Engineer: The target is the Paenibacillus damage-inducible protein DinB: MNILTSQYEMIKRTRESLFRMCETMSPAAYLQTANALGGESIRNLHVHVTDCYRVWLGVRGLGRSIPKLKPESIRDVQEMRALFAKTDLLVDDFLHKFKDNWDADIQASWMSETAELSELWLFTHCTTHEFHHRGQITKIARLLGTIPPKMNLSKIK

The starting minibinder is: SEEDEEYAEGAAELFLLNAENGFYELLPVIVDMMSDEQVDYFLESVKEMTDNEKLIELAEEAVRKRR

Folding the sequences together gives this model.
């Protein structure tokens, strides 16, 4: 298993803690917009996290045709879990395509190419984008009276 | 902001995990993506998460060389 595949597995485990938090909220709270974040809801931010993976890794990385998703089509946390599960298959395909190309020699070769298709850059963009938006999600949850979980990668055994 | 802190904490964990496995190429990539506020939180997070002075120096140097 390459290092990026291992990182993604750890990220998925932390994501489970966030799903469980969302499942303790009422369905209305999960969909409720928050003026403090420009009218965003937890549901919209959750969908937005998958959009980054789908567009950058699926369309740009793998060259796939992926239909637009309207956030309103995801109505609860169970449907959000299903969307992430589908998105994870896409990420796994991306990481598998490049699984033997992550060592230093392969990375140096990538750095000498044009910047449009660096797999390290694409993957890192999506994962840090997820970290950013889960911070927004936990902010909304806290404003609605829910105590967010710890989501440390280093707690993985 | 809370989202900047979460970004930076996650980024620090990725850096240290990669470094633990001998992989350092993520560091310049991830630091170049950060805002000035995010890099401050990133350095704070690295220092909280490890006592390894060599890794702290690497993170500080990457921030100095960013962009």
């Amino acid at each position: 298993m390459n290092i990026l595949t291992s990182q993604y597995e750890m990220i998925k485990r932390t994501r489970e803690s966030l799903f469980r938090m969302c499942e303790t909220m009422s369905p209305a709270a999960y969909l409720q917009t928050a003026n403090a974040l420009g009218g965003e809801s937890i549901r919209n931010l959750h969908v937005h996290v998958t959009d980054c993976y789908r567009v950058w890794l699926g369309v740009r990385g793998l060259g796939r045709s992926i239909p637009k998703l309207k956030p309103e089509s995801i109505r609860d946390v169970q449907e959000m879990r299903a969307l992430f599960a589908k998105t994870d298959l896409l990420v796994d395909d991306f990481l598998h395509k490049f699984k033997d190309n992550w060592d230093a020699d392969i990375q140096a070769s990538w750095m000498s190419e044009t910047a449009e298709l660096s797999e390290l850059w694409l993957f890192t963009h999506c994962t840090t984008h997820e970290f950013h938006h889960r911070g927004q999600i936990t902010k909304i949850a806290r404003l609605l009276g829910t105590i967010p979980p710890k989501m440390n990668l280093s707690k993985i055994k | 902001s809370e989202e900047d802190e979460e970004y930076a904490e996650g980024a620090a964990e990725l850096f240290l995990l990669n470094a633990e496995n001998g992989f350092y190429e993520l560091l310049p990539v991830i630091v170049d993506m950060m805002s000035d506020e995010q890099v401050d939180y990133f350095l704070e997070s690295v220092k909280e998460m490890t006592d390894n002075e060599k890794l702290i120096e690497l993170a500080e140097e990457a921030v100095r060389k960013r962009r």

Where do they meet?

Analyst: On a mostly helical site. Binder helix 1 runs from target Lys139 and Arg142 past Phe131 to Gln7 and Met10, while helix 2 covers target Leu120, Trp121, Thr124 and Thr128. All structures and binding changes here are computed predictions, not laboratory measurements.

Engineer: With that as the template, what does Glu6→Met/Glu13→Met/Leu14→Thr/Gln38→His do?

Analyst: It ranks far worse. In the template, Glu6 pairs with target Arg134, while Glu13 and Leu14 touch target Leu153. The variant cannot be placed reliably, and no single mutation can be blamed.

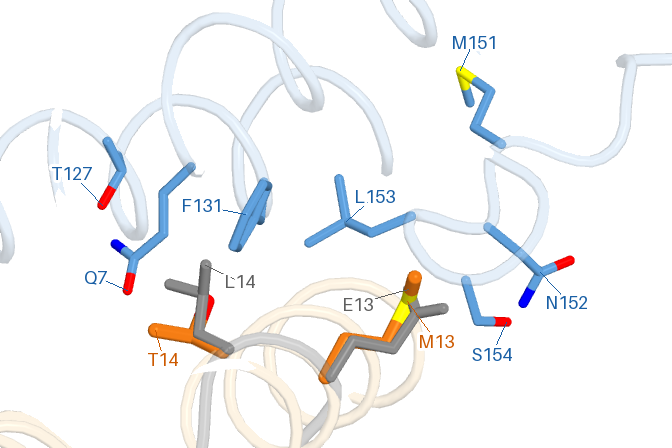
Leu14→Thr/Glu13→Met on the template pose near target Phe131 and Leu153, with old side chains gray, new ones orange and target residues blue. Here and below, any dashes link polar atoms that lie close in one sampled model; the text counts only contacts that most of the models share.

Engineer: And Tyr7→Gln/Glu13→Gly/Glu25→Tyr/Met33→Asn?

Analyst: This design is expected to reduce affinity. The binder shifts and finds new hydrogen bonds, but loses Met33's packing against target Trp121, Thr124 and His125, and Glu13's bond to the target backbone. Those losses may outweigh Tyr25's new contacts.

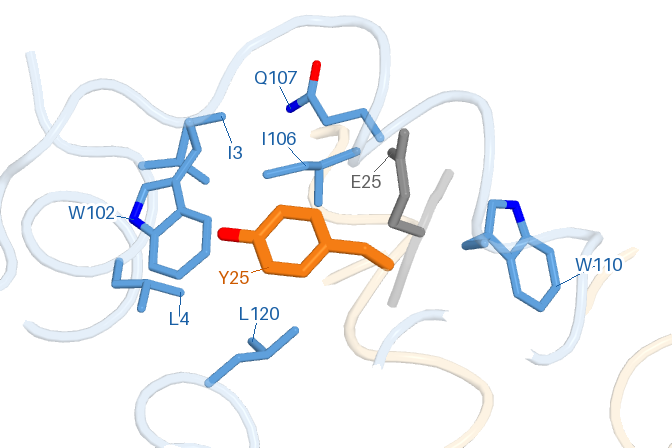
Glu25→Tyr beside target Ile3, Ile106 and Gln107.

Engineer: What about Phe23→His?

Analyst: The calculation strongly disfavors it. Either ring in this loop rests on target Ile3, so local contacts explain little. Elsewhere, Leu14 loses target Leu153 and Ile30 loses target Thr124.

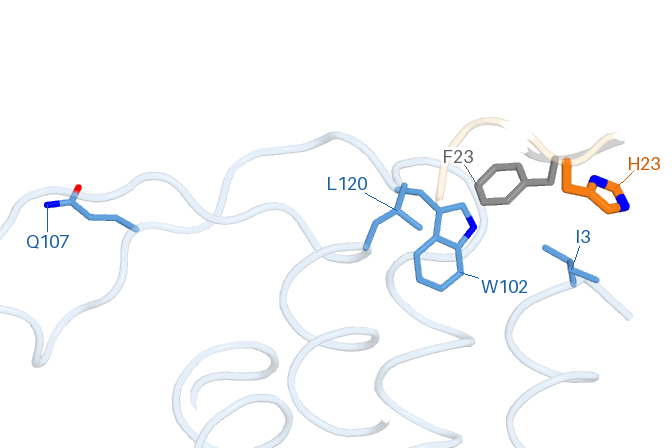
Phe23→His near target Ile3 and Leu120.

Engineer: How does Glu2→His/Glu3→Lys/Glu6→Gln/Gln38→His fare?

Analyst: It ranks about the same. Salt bridges to target Arg142, Lys139 and Arg134 disappear, but the binder moves, bringing Glu13 onto target Phe131 and Leu14 onto target Thr127. That packing may compensate.

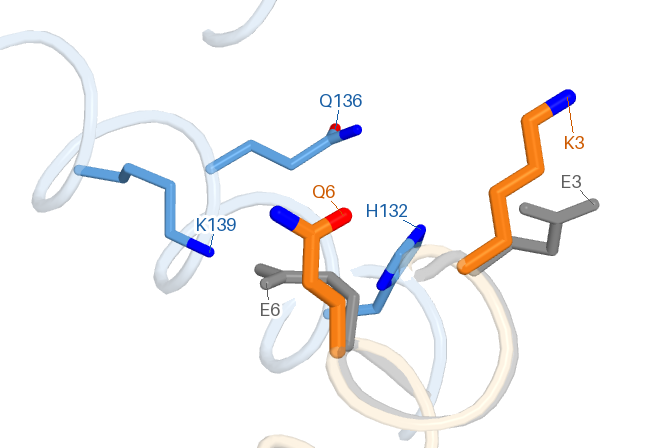
Glu6→Gln/Glu3→Lys in the new pose, with target His132, Gln136 and Lys139.

Engineer: And Glu2→Met/Glu13→Asp/Leu17→Met/Glu25→Ser?

Analyst: It is predicted to diminish binding sharply. Salt bridges to target Arg142 and Arg134 go, although Asp13 and Met17 keep the old contacts and add others. The previous design tolerates losing those bridges, so the cause is unclear.

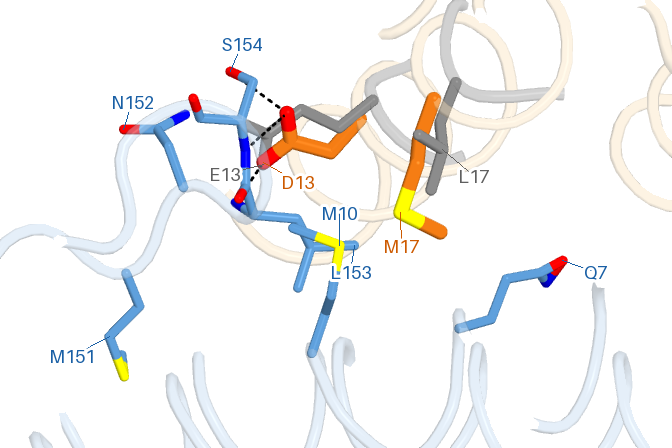
Glu13→Asp/Leu17→Met near target Gln7, Met10, Leu153 and Ser154.

Engineer: What happens with Leu14→His?

Analyst: The design ranks far worse. Leucine sits against target Gln7, Phe131 and Leu153, whereas histidine yields no dependable pose. A polar ring probably suits this largely nonpolar patch poorly.

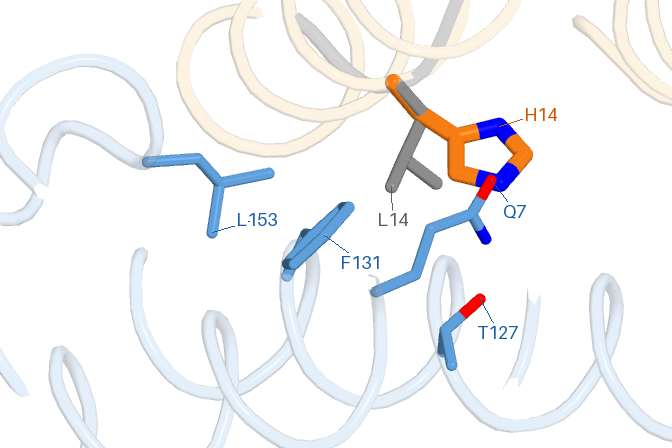
Leu14→His on the template pose, beside target Gln7, Phe131 and Leu153.

Engineer: And Leu26→Ile?

Analyst: It is expected to enhance affinity, and becomes the template. Both isomers contact target Thr124 from helix 2. Branching nearer the backbone may fit better, though the contacts show no difference.

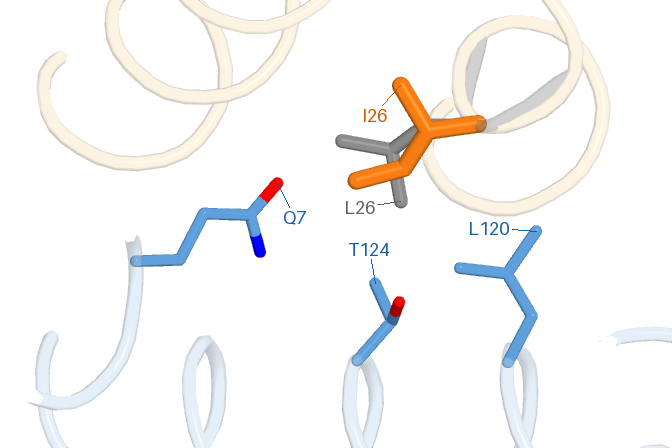
Leu26→Ile near target Leu120 and Thr124.

Engineer: What of Glu2→His/Glu3→Lys/Glu13→Arg/Leu14→Val?

Analyst: It is predicted to destabilize the complex greatly, leaving the pose uncertain. It removes the acids paired with target Arg142 and Lys139 and shortens the side chain facing target Phe131, but these effects cannot be separated.

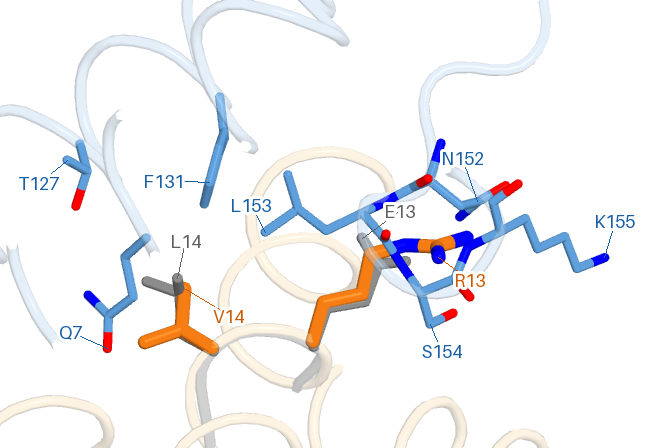
Leu14→Val/Glu13→Arg on the template pose, near target Phe131 and Leu153.

Engineer: And Leu14→Tyr/Phe23→His/Asp40→Glu/Leu55→Ile?

Analyst: Predicted binding is essentially unchanged, so the template stays. In a shifted pose, Tyr14 lies against target Ile11, Thr128 and Phe131 and hydrogen-bonds to Thr127, possibly offsetting a cost from His23. Binder positions 40 and 55 make no lasting target contact.

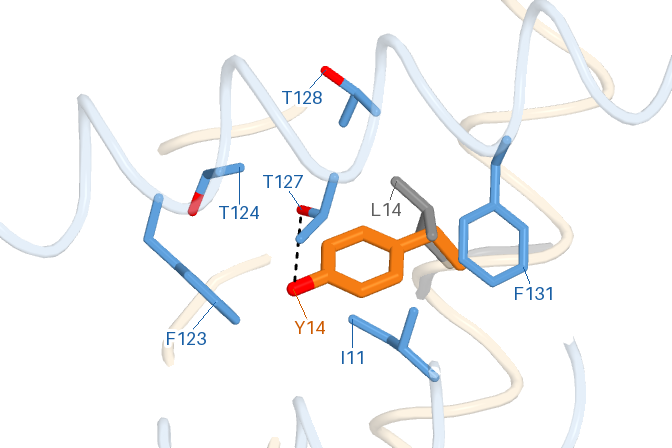
Leu14→Tyr in the new pose, among target Ile11, Thr127, Thr128 and Phe131.

Engineer: How does Leu14→His do on this template?

Analyst: It is again strongly disfavored by the calculation. The binder moves, and histidine bonds to target Thr127 as tyrosine does, but lacks the contact with target Ile11. That bond apparently cannot repay burying a more polar ring.

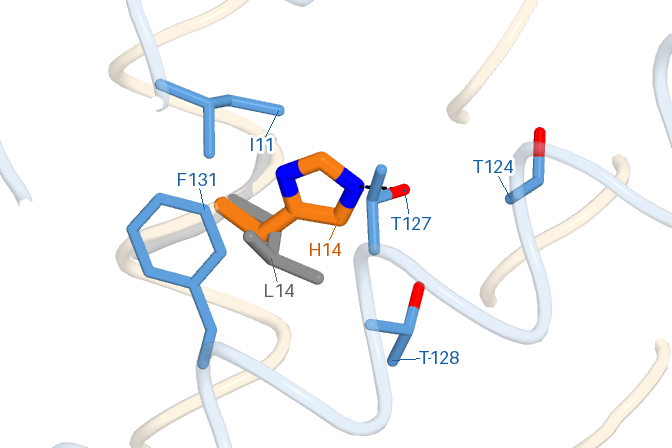
Leu14→His in the new pose, beside target Thr127, Thr128 and Phe131.

Engineer: And Leu17→Gln?

Analyst: That ranks worse. This helix 1 position keeps target Met10 but trades target Gln7 for Leu153, and neighboring Leu14 loses both of those. The amide may unsettle the packing the two leucines share.

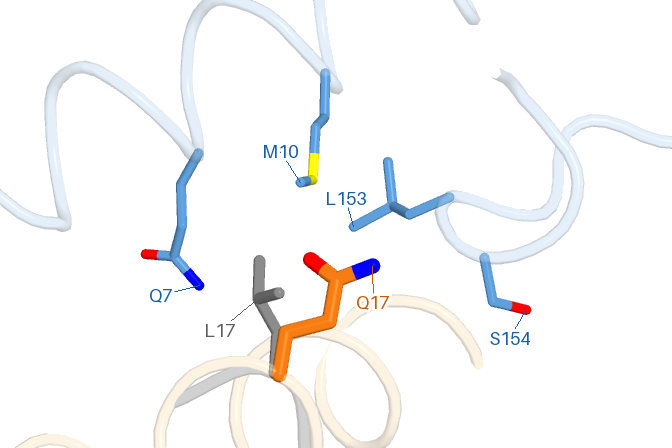
Leu17→Gln near target Gln7, Met10 and Leu153.

Engineer: What does Gly10→Leu do?

Analyst: It is expected to reduce affinity substantially. Glycine only grazes target Phe131, while leucine presses against it and Leu153. However, Glu2 loses target Thr138 and Glu3 loses target His132, suggesting that the bulk disturbs how helix 1 sits.

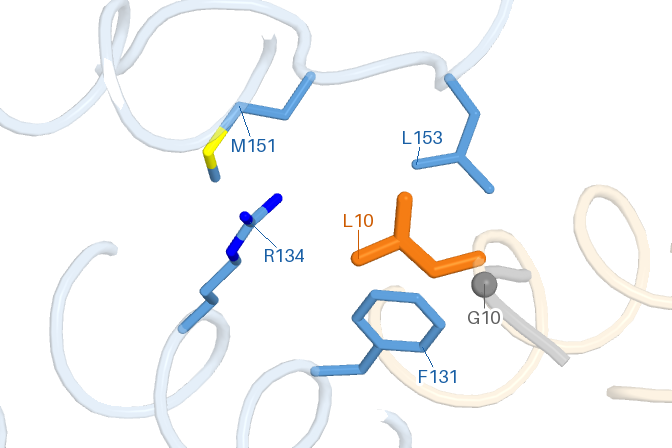
Gly10→Leu beside target Phe131 and Leu153.

Engineer: And Gly10→Ile?

Analyst: It also ranks far worse. Isoleucine gains the same two partners, with the same losses at Glu2 and Glu3. There seems to be little room here for either shape, so added contacts need not help.

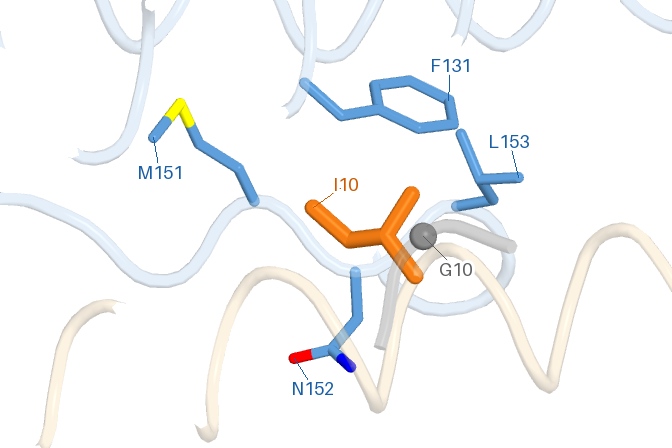
Gly10→Ile beside target Phe131 and Leu153.

Engineer: What about Tyr7→Trp?

Analyst: This mutation is predicted to boost binding and joins the template. Tryptophan gives up the hydrogen bond to target Thr128 but still lies against it and His132, while binder Phe23 gains target Leu120. The broader ring may cover this surface better.

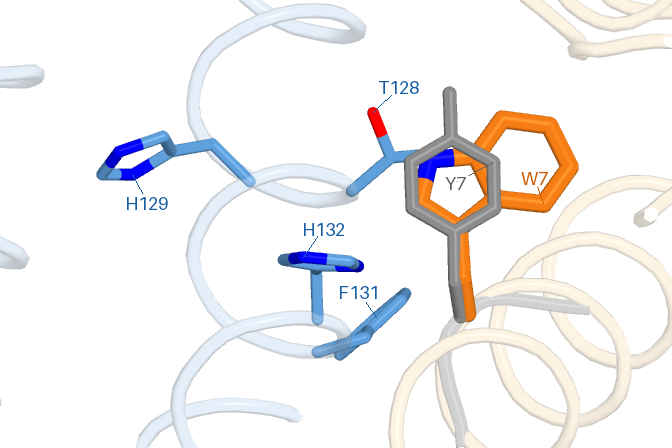
Tyr7→Trp near target Thr128 and His132.

Engineer: And Asn18→Ser/Phe23→His/Glu25→Pro/Met49→Gln?

Analyst: The calculation favors it, and all four carry forward. As the binder repositions, Ser18 keeps the hydrogen bond to target Gln7, His23 meets target Ile3, Leu4 and Gln7, and Pro25 reaches target Trp102. Gln49 loses Met49's backbone bond to target Lys157. Proline often suits helix starts and aromatic partners, but no mutation can take individual credit.

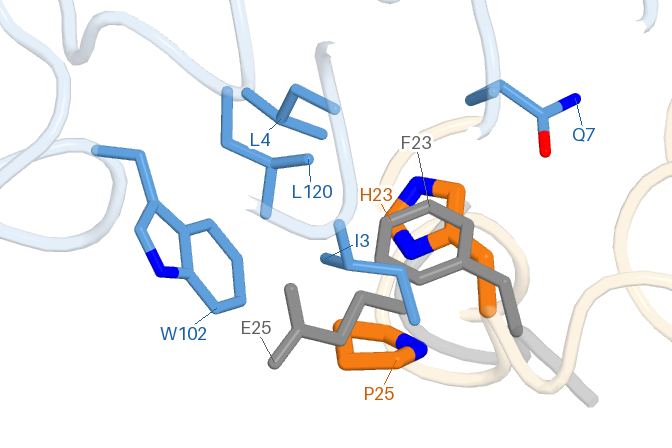
Phe23→His/Glu25→Pro in the new pose, with target Ile3, Leu4, Gln7 and Trp102.

Engineer: How about Leu14→Arg?

Analyst: It is predicted to destabilize the complex severely. Leucine now nestles against target Thr127, Thr128 and Phe131, and no credible pose emerges with arginine. Burying a long, charged side chain there is probably costly.

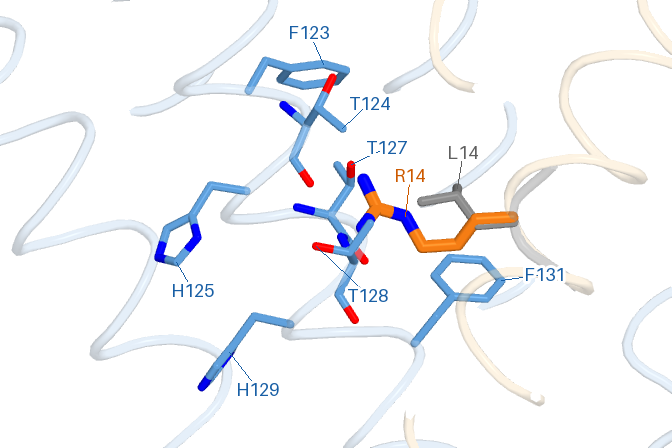
Leu14→Arg on the template pose, near target Thr127, Thr128 and Phe131.

Engineer: Which design is best overall?

Analyst: The one carrying Tyr7→Trp/Asn18→Ser/Phe23→His/Glu25→Pro/Leu26→Ile/Met49→Gln. It ranks far better than the start, with a confidently predicted interface.

Its sequence is: SEEDEEWAEGAAELFLLSAENGHYPILPVIVDMMSDEQVDYFLESVKEQTDNEKLIELAEEAVRKRR

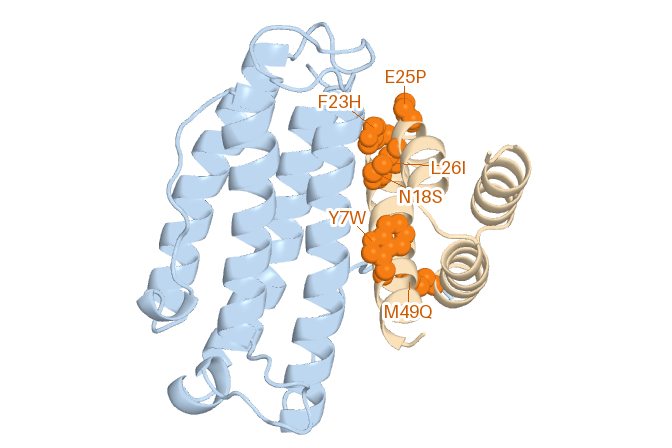
The final complex, with the target pale blue, the binder pale orange and mutated side chains as orange spheres.

Engineer: What does this target want from a binder?

Analyst: On helix 1, the predictions favor a broad aromatic at position 7 against target His132, tiny glycine at 10, and leucines at 14 and 17 around target Phe131. On helix 2 they favor isoleucine at 26, within a nonpolar face including Val29, Ile30 and Met33 that covers target Trp121, Thr124 and Thr128. Polar Ser18 and Asn21 supply hydrogen bonds to target Gln7. His23 and Pro25 are favored only as part of a combination, and the N-terminal acids appear replaceable in at least one setting.

The predictions argue against bulk at position 10, histidine or arginine at 14, glutamine at 17, and histidine at 23 introduced alone.